# Interface edits in a minibinder against a Paenibacillus DUF1934 protein

Target, a DUF1934 domain-containing protein from Paenibacillus: MPDRMQVSVTLESKQGSETTRHQYPGEWFRKDRSVYLRYKEGQDAEAVRTIIRCRPDELLITRRGAVESDQLFVRDGGRQPGSYRSPYTSFQMETDTKKLSVRAGRGRDDSDMAPPFTIEWKYEIWVNGEISGRFHNRLHIAEAGQAEAEA

Starting binder, 64 residues: MDKKEIENLVKEIIEALKKKKEEGKIDSVAVEEAIKEIEKIRKGGVSEETFKKLLKLLIKFLFS

Co-folded model of the target and the binder:
């Protein structure tokens, strides 16, 4: 089994009644006891590079480039510190994870986090001791080329 | 809380909306509605309540 492959990263995000879906080419790899996902949004000066470190009970999402942010999601870990920074503003925030689960594709072990698999998490963002938003995300990872076969 | 902080939040929200529209993540109707919401909030003046409302709106667009 390879320790690195090209993948399609599909992010579904829900906030209230609105749902958005975006797909990115990316890379999946194992390092130490973690799975990493890497992809880029935008181009040139507007590019933002995202790295997600996946572990059984936590996600660390790091963005660098046109904006920078760090968010840690820990199942049953309460509010975890994080930050956001852009040319216009910066602020500290906390994420309180209400659900974090991994589901493997058919015939695979959920604990492997090998494509295909889905990560689902629900969380709140807290700023200055107040809830500032609630979010529900689903991240689907598939080996590059397999998403096109569904047509 | 001062006027500069309010204006910086507004700039950030507008830039986030422009980027999402350019990437095809939202349409022009959603952008117009968000701009109207920004203006409605700004009518509240320079205050902590205005700052909090704008920050919640920014977070909505940054992490959706």
């Amino acid at each position: 089994m390879p320790d690195r492959m090209q993948v399609s990263v599909t992010l579904e995000s829900k906030q209230g009644s609105e749902t958005t879906r975006h797909q990115y080419p990316g890379e999946w790899f194992r390092k130490d006891r973690s799975v990493y996902l890497r992809y880029k949004e935008g181009q040139d000066a507007e590019a933002v590079r995202t790295i997600i470190r996946c572990r059984p009970d936590e996600l660390l999402i790091t963005r660098r480039g046109a904006v920078e942010s760090d968010q840690l999601f820990v199942r049953d870990g309460g509010r975890q510190p994080g930050s956001y920074r852009s040319p216009y503003t910066s602020f500290q925030m906390e994420t309180d994870t209400k659900k974090l689960s991994v589901r493997a594709g058919r015939g695979r072990d959920d604990s492997d986090m090998a494509p295909p698999f889905t990560i689902e998490w629900k969380y709140e963002i807290w700023v200055n001791g107040e809830i500032s938003g609630r979010f529900h995300n689903r991240l689907h990872i598939a080996e590059a080329g397999q998403a096109e076969a569904e047509a | 809380m001062d006027k500069k902080e309010i204006e910086n939040l507004v700039k950030e929200i507008i830039e986030a909306l422009k980027k999402k529209k350019e990437e095809g993540k939202i349409d022009s109707v959603a952008v117009e509605e968000a701009i109207k919401e920004i203006e409605k909030i700004r009518k509240g003046g320079v205050s902590e309540e205005t700052f909090k409302k704008l920050l919640k709106l920014l977070i909505k667009f940054l992490f959706s």

The site lies mostly on the target's β-strands. Binder helix 1 meets target Tyr84, Ser86, Tyr88 and Thr89, while helix 3 and the tail cover a hydrophobic patch of target Phe91, Met93, Ile125, Val127 and Phe135. All structures and binding outcomes here are computed predictions, not measurements. Each mutant is made from, and compared with, the running best.

## F63D

Binder Phe63, in the tail, rests against target Gln71, Met93, Ile125 and Phe135. With aspartate, the modelled interaction gets much weaker. Asp63 makes a backbone hydrogen bond to target Arg63 but sits near the like charge of target Glu41. Lost hydrophobic packing and repulsion probably both contribute.

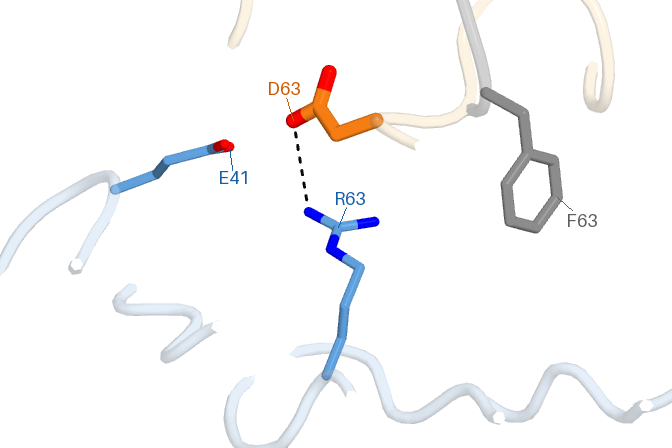
F63D near target Glu41 and Arg63, with the old binder overlaid on the new pose (old side chain gray, new orange, target blue). In every panel, a dashed line is a polar contact in that particular model; some don't hold up in repeat predictions, and the text doesn't count them.

## N8G

Binder Asn8, in helix 1, lies against target Tyr88. Glycine strengthens the modelled interaction, and N8G is carried forward. Gly8 only grazes target Tyr88 and Thr89, while binder Lys52 gains packing with target Glu130. Removing the side chain may let the binder settle more comfortably.

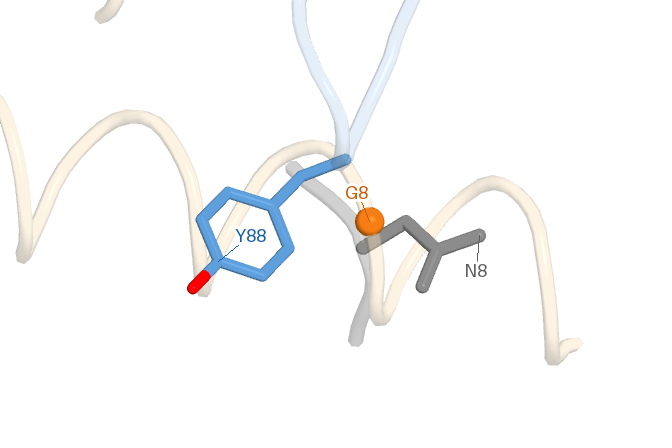
N8G beside target Tyr88.

## E23N+K25Q

Binder Glu23, in helix 1, sits near target Glu41, and Lys25, in the following loop, hydrogen-bonds to the backbone of target Arg21. The modelled interaction gets stronger, and both edits are kept. Asn23 has no steady contact; Gln25 retains the hydrogen bond and packs against target Thr20. Relief of repulsion between the glutamates is plausible, although neither edit is tested alone.

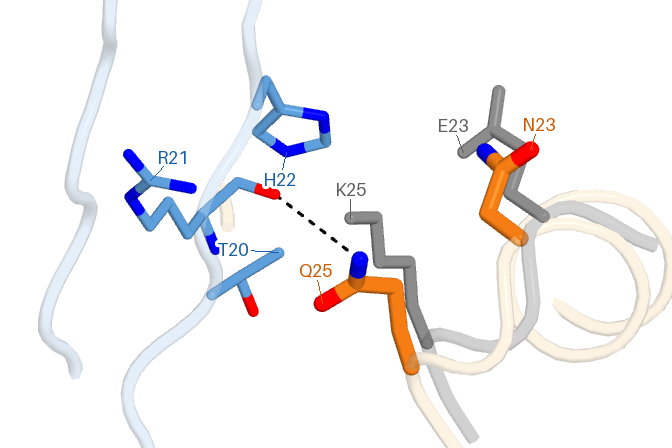
E23N+K25Q with target Thr20, Arg21 and His22.

## G8I+K11M

Binder Gly8 brushes target Tyr88 and Thr89, and binder Lys11 leans on the same tyrosine. This pair weakens the modelled interaction. Both new side chains contact target Tyr88, but binder Leu9 and Glu12 lose their packing against target Thr89, and binder Gln25 loses its hydrogen bond. Added bulk may displace helix 1.

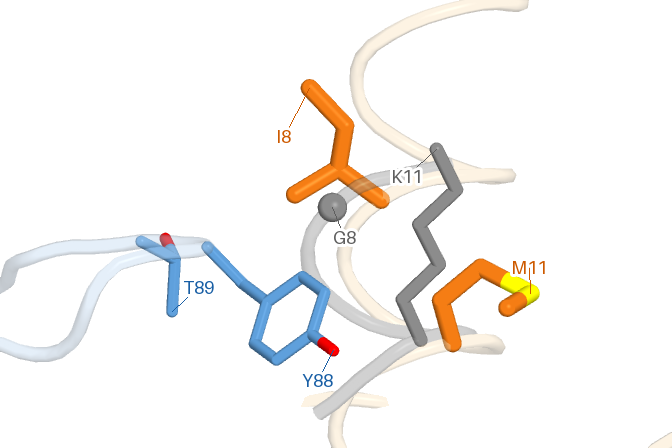
G8I+K11M with target Tyr88 and Thr89.

## E12R+K60R

Binder Glu12 hydrogen-bonds to target Tyr84 and Ser86 from helix 1, while binder Lys60, in helix 3, contacts target Gln15. The modelled interaction becomes far weaker. Arg60 preserves the lysine's contacts, whereas Arg12 loses both hydrogen bonds and packs only against target Thr89. Position 12 is therefore the likelier cause, though it is not isolated.

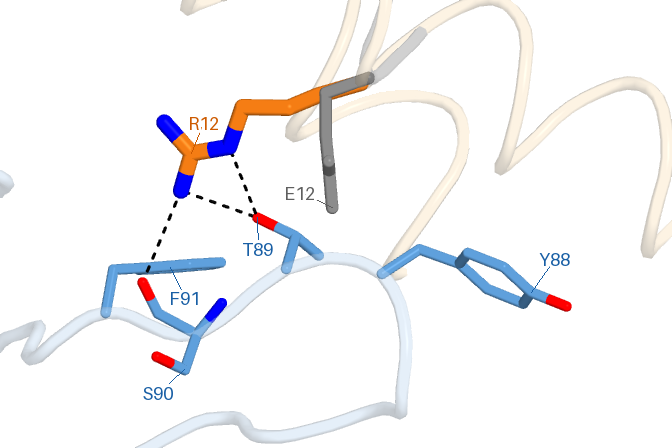
E12R with target Tyr88, Thr89, Ser90 and Phe91, the old binder overlaid on the new pose.

## L9V

Binder Leu9, in helix 1, rests on target Thr89. Valine leaves the modelled interaction about the same, and leucine stays. The shorter side chain scarcely reaches the threonine, suggesting that this contact matters little.

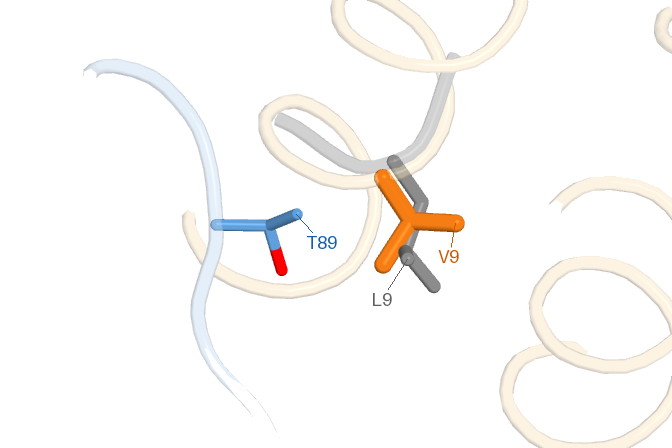
L9V beside target Thr89.

## I59M

Binder Ile59, in helix 3, nestles among target Phe91, Ile125, Ser132 and Phe135. The modelled interaction is weaker with methionine. Met59 gains a backbone hydrogen bond to target Gln15 but loses target Phe135, and binder Leu9, Gln25 and Lys56 also lose contacts. The longer, more flexible chain may fit the patch less well.

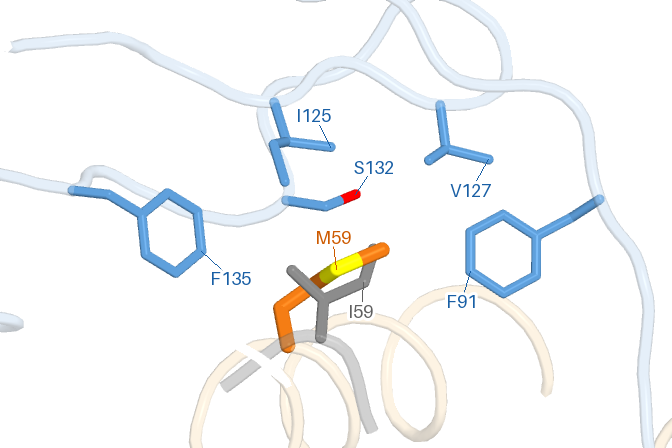
I59M among target Phe91, Ile125, Val127, Ser132 and Phe135.

## E15G+S64D

Binder Glu15 lies against target Tyr88, and the binder's terminal Ser64 skims target Ser13, Gln15, Thr20 and His22. Together the edits greatly weaken the modelled interaction. Gly15 has no steady contact. Asp64 meets target Leu11 and Ser13 and makes backbone hydrogen bonds to target Tyr123 and Asn137, while binder Lys60 and Leu62 lose some packing. Either the loss at the tyrosine or a rearranged tail could be responsible.

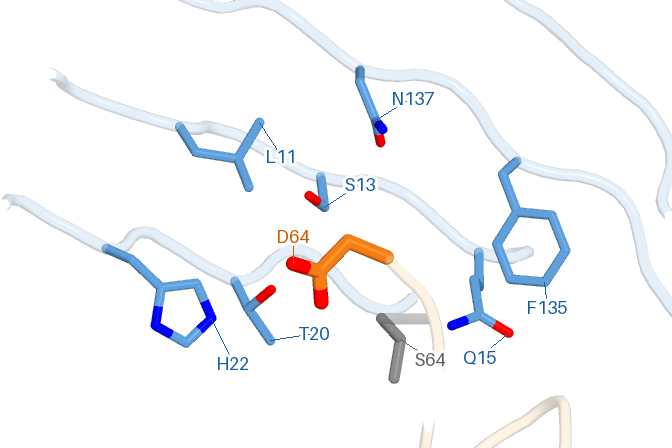
S64D with surrounding target residues, including Leu11, Ser13, Gln15 and Asn137.

## K19R+E22R

Neither Lys19 nor Glu22, both in binder helix 1, touches the target consistently. The modelled interaction gets stronger, and this mutant becomes the running best. Arg22 packs against target Glu46 and forms a salt bridge with it, Arg19 brushes target Glu46, Val67 and Tyr84, and binder Gln25 switches its hydrogen bond to target Tyr24. Better charge complementarity probably helps, but each arginine's share is unknown.

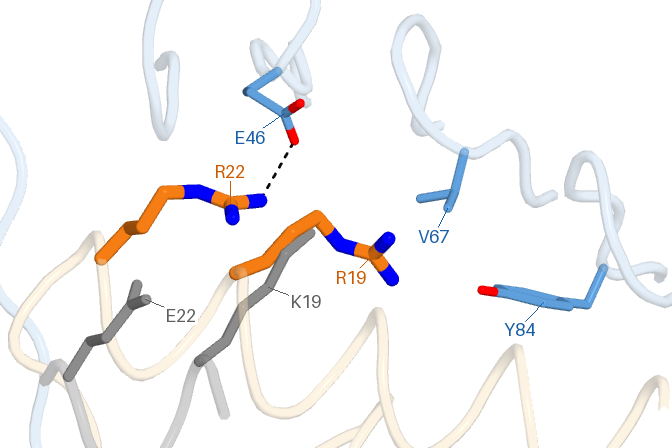
K19R+E22R with target Glu46, Val67 and Tyr84.

## L9W+K56M

Binder Leu9 now only grazes target Thr89, and binder Lys56, in helix 3, rests on target Ser132. The result is a weaker modelled interaction. Trp9 gains packing and a hydrogen bond with the threonine, but Met56 hardly reaches the serine, and binder Lys52 and Leu55 lose packing with target Glu130 and Phe91, respectively. The losses along helix 3 may outweigh the gains.

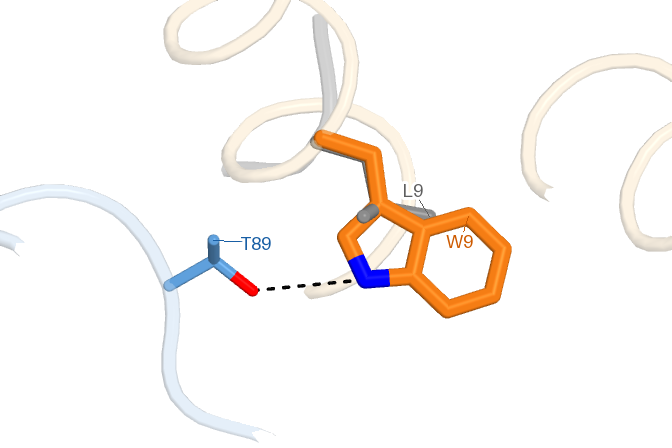
L9W beside target Thr89.

## S28A+K56R

Binder Ser28, in helix 2, has no lasting target contact, while binder Lys56 touches target Ser132. The modelled interaction is essentially unchanged, and neither edit is kept. Ala28 stays off the interface and Arg56 retains the serine contact, which likely explains the tolerance.

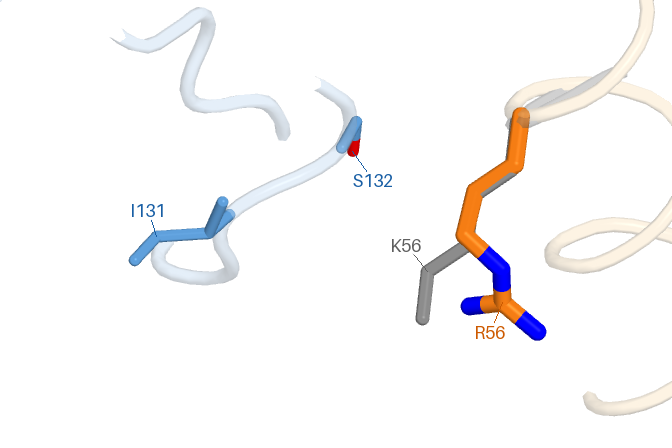
K56R with target Ile131 and Ser132.

## I35L+F61H

Binder Ile35, in helix 2, and Phe61, in helix 3, both lack steady target contacts. The modelled interaction holds about level, so the running best stands. Neither replacement engages the target, consistent with positions outside the binding face.

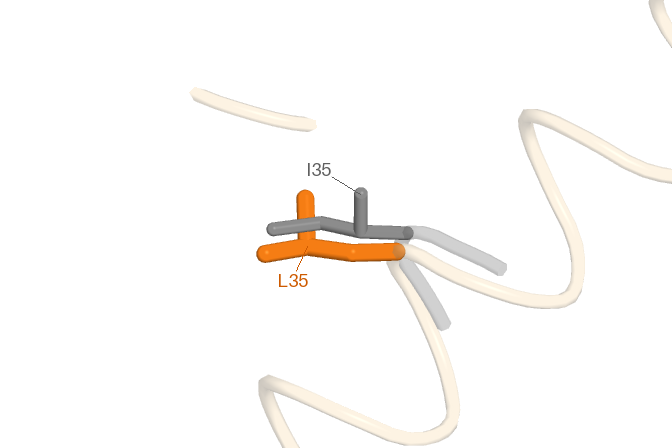
I35L, with no target residue close enough to draw.

## L9V+E12R

Binder Leu9 lightly touches target Thr89, and binder Glu12 hydrogen-bonds to target Tyr84 and Ser86. The modelled interaction weakens sharply. Both new residues pack against target Thr89, and Arg12 also meets target Tyr88, but the hydrogen bonds are gone. Since L9V alone is neutral in an earlier background and both E12R mutants fare badly, losing the carboxylate that pairs with these hydroxyl groups is the probable cause.

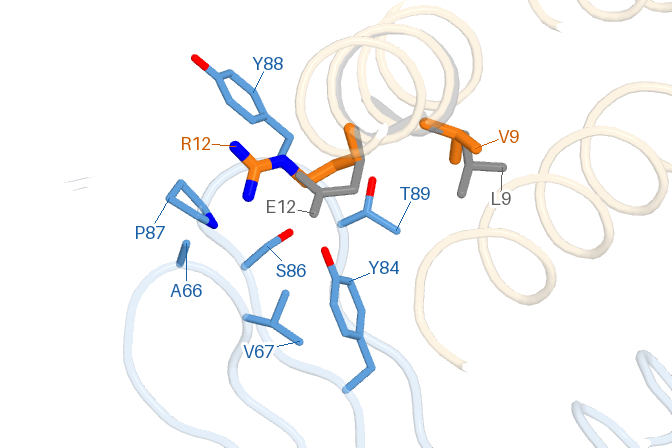
L9V+E12R with nearby target residues, including Tyr84, Ser86, Tyr88 and Thr89.

## L62A

Binder Leu62, at the end of helix 3, contacts target Tyr84 and Phe91. Alanine makes little difference to the modelled interaction and is not retained. Ala62 keeps the tyrosine contact and adds a backbone hydrogen bond to target Arg63, while binder Lys56 gains a salt bridge to target Glu130. These gains may offset the lost packing.

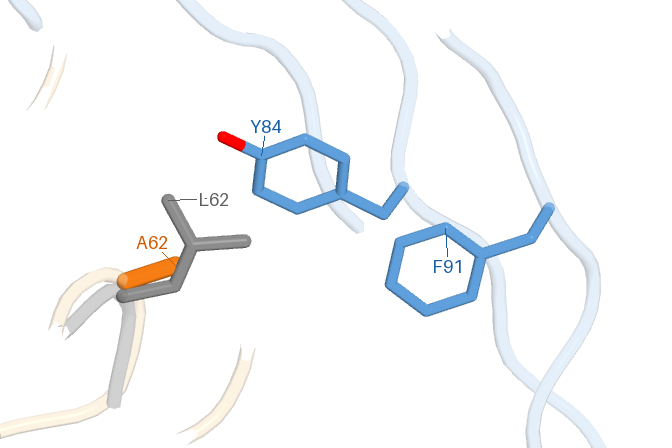
L62A with target Tyr84 and Phe91.

## K56R

Binder Lys56, which lies against target Ser132, is now edited alone. The modelled interaction stays comparable, and lysine remains. Arg56 makes the same contact, so either long, basic side chain appears to serve.

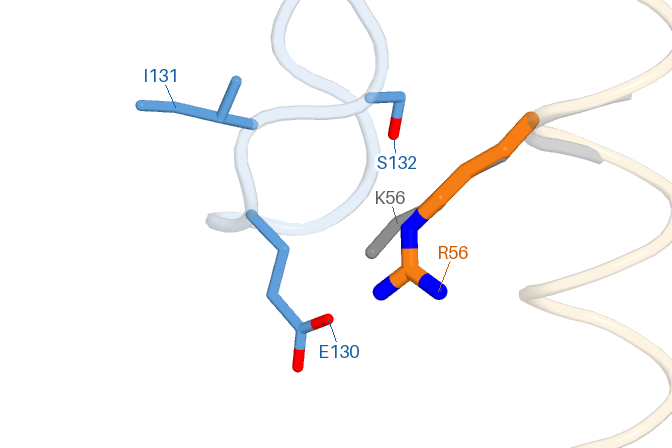
K56R with target Glu130, Ile131 and Ser132.

## I59L

Binder Ile59 contacts target Phe91, Ile125, Ser132 and Phe135. With leucine the modelled interaction is about as strong, and the running best is unchanged. Leu59 keeps all these partners except target Phe135. Methionine loses that contact too, so this loss alone cannot explain its penalty; a compact, branched shape may matter more.

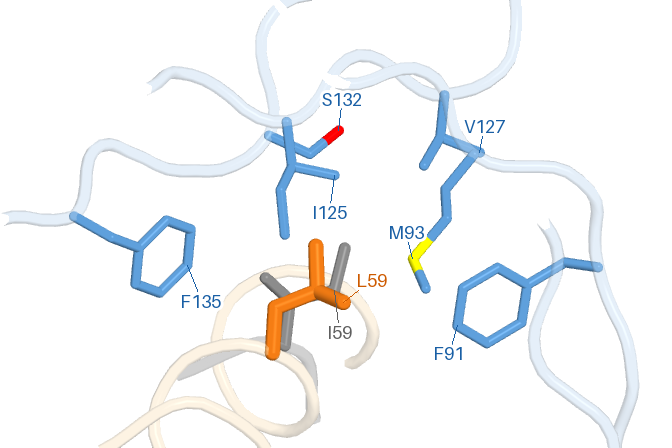
I59L among target Phe91, Met93, Ile125, Val127, Ser132 and Phe135.

## K11E+R19K

Binder Lys11 leans on target Tyr88, and binder Arg19 skims target Glu46, Val67 and Tyr84. The modelled interaction gets much weaker. Glu11 still contacts target Tyr88, while Lys19 forms a salt bridge with target Glu41 but approaches the like charge of target Arg63. Binder Arg22 loses its packing with target Glu46, and binder Gln25 its hydrogen bond to target Tyr24. This disturbed polar network may explain the drop, though the charge reversal at position 11 could also contribute.

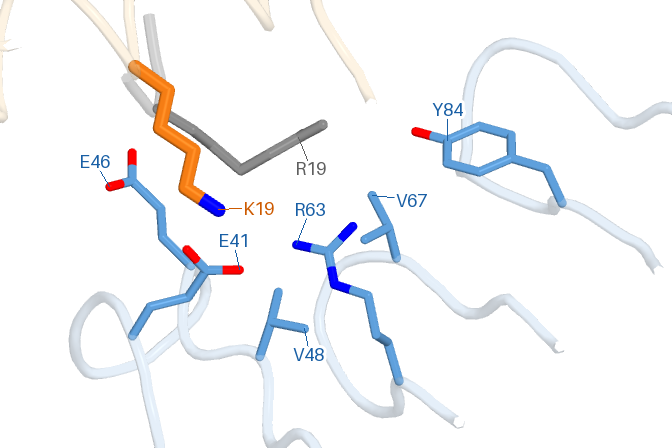
R19K with neighbouring target residues, including Glu41, Glu46 and Arg63.

## Final design: N8G+K19R+E22R+E23N+K25Q

The overall best sequence: MDKKEIEGLVKEIIEALKRKKRNGQIDSVAVEEAIKEIEKIRKGGVSEETFKKLLKLLIKFLFS

Its modelled interaction is much stronger than the starting binder's, and its interface is predicted with confidence.

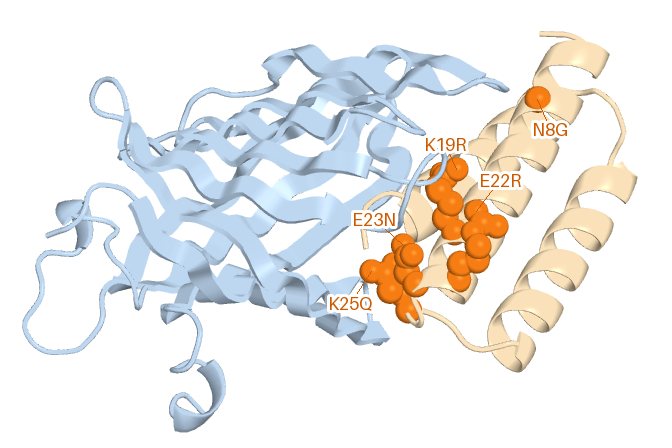
The final complex, with the target pale blue, the binder pale orange and side chains that differ from the start as orange spheres.

## What this target wants from a binder

The predictions favor hydrophobic cover for the patch around target Phe91, Ile125 and Phe135. Binder Phe63 supplies an aromatic ring and position 59 a branched isoleucine or leucine, alongside the untested Leu55. On helix 1, they favor glutamate at binder position 12, hydrogen-bonded to target Tyr84 and Ser86, with binder Lys11 and Glu15 retained against target Tyr88 and glycine at position 8.

Near target Glu41 and Glu46, the preferred binder has arginines at 19 and 22, followed by neutral amides at 23 and 25, each supported only as a pair. Binder positions 28, 35, 61 and 62 tolerate the replacements tried, as do position 9 with valine and 56 with arginine.

The predictions argue against aspartate at binder position 63, arginine at 12 and methionine at 59. They also disfavor the combinations G8I+K11M, E15G+S64D, L9W+K56M and K11E+R19K, each of which gains contacts in one place while giving up others.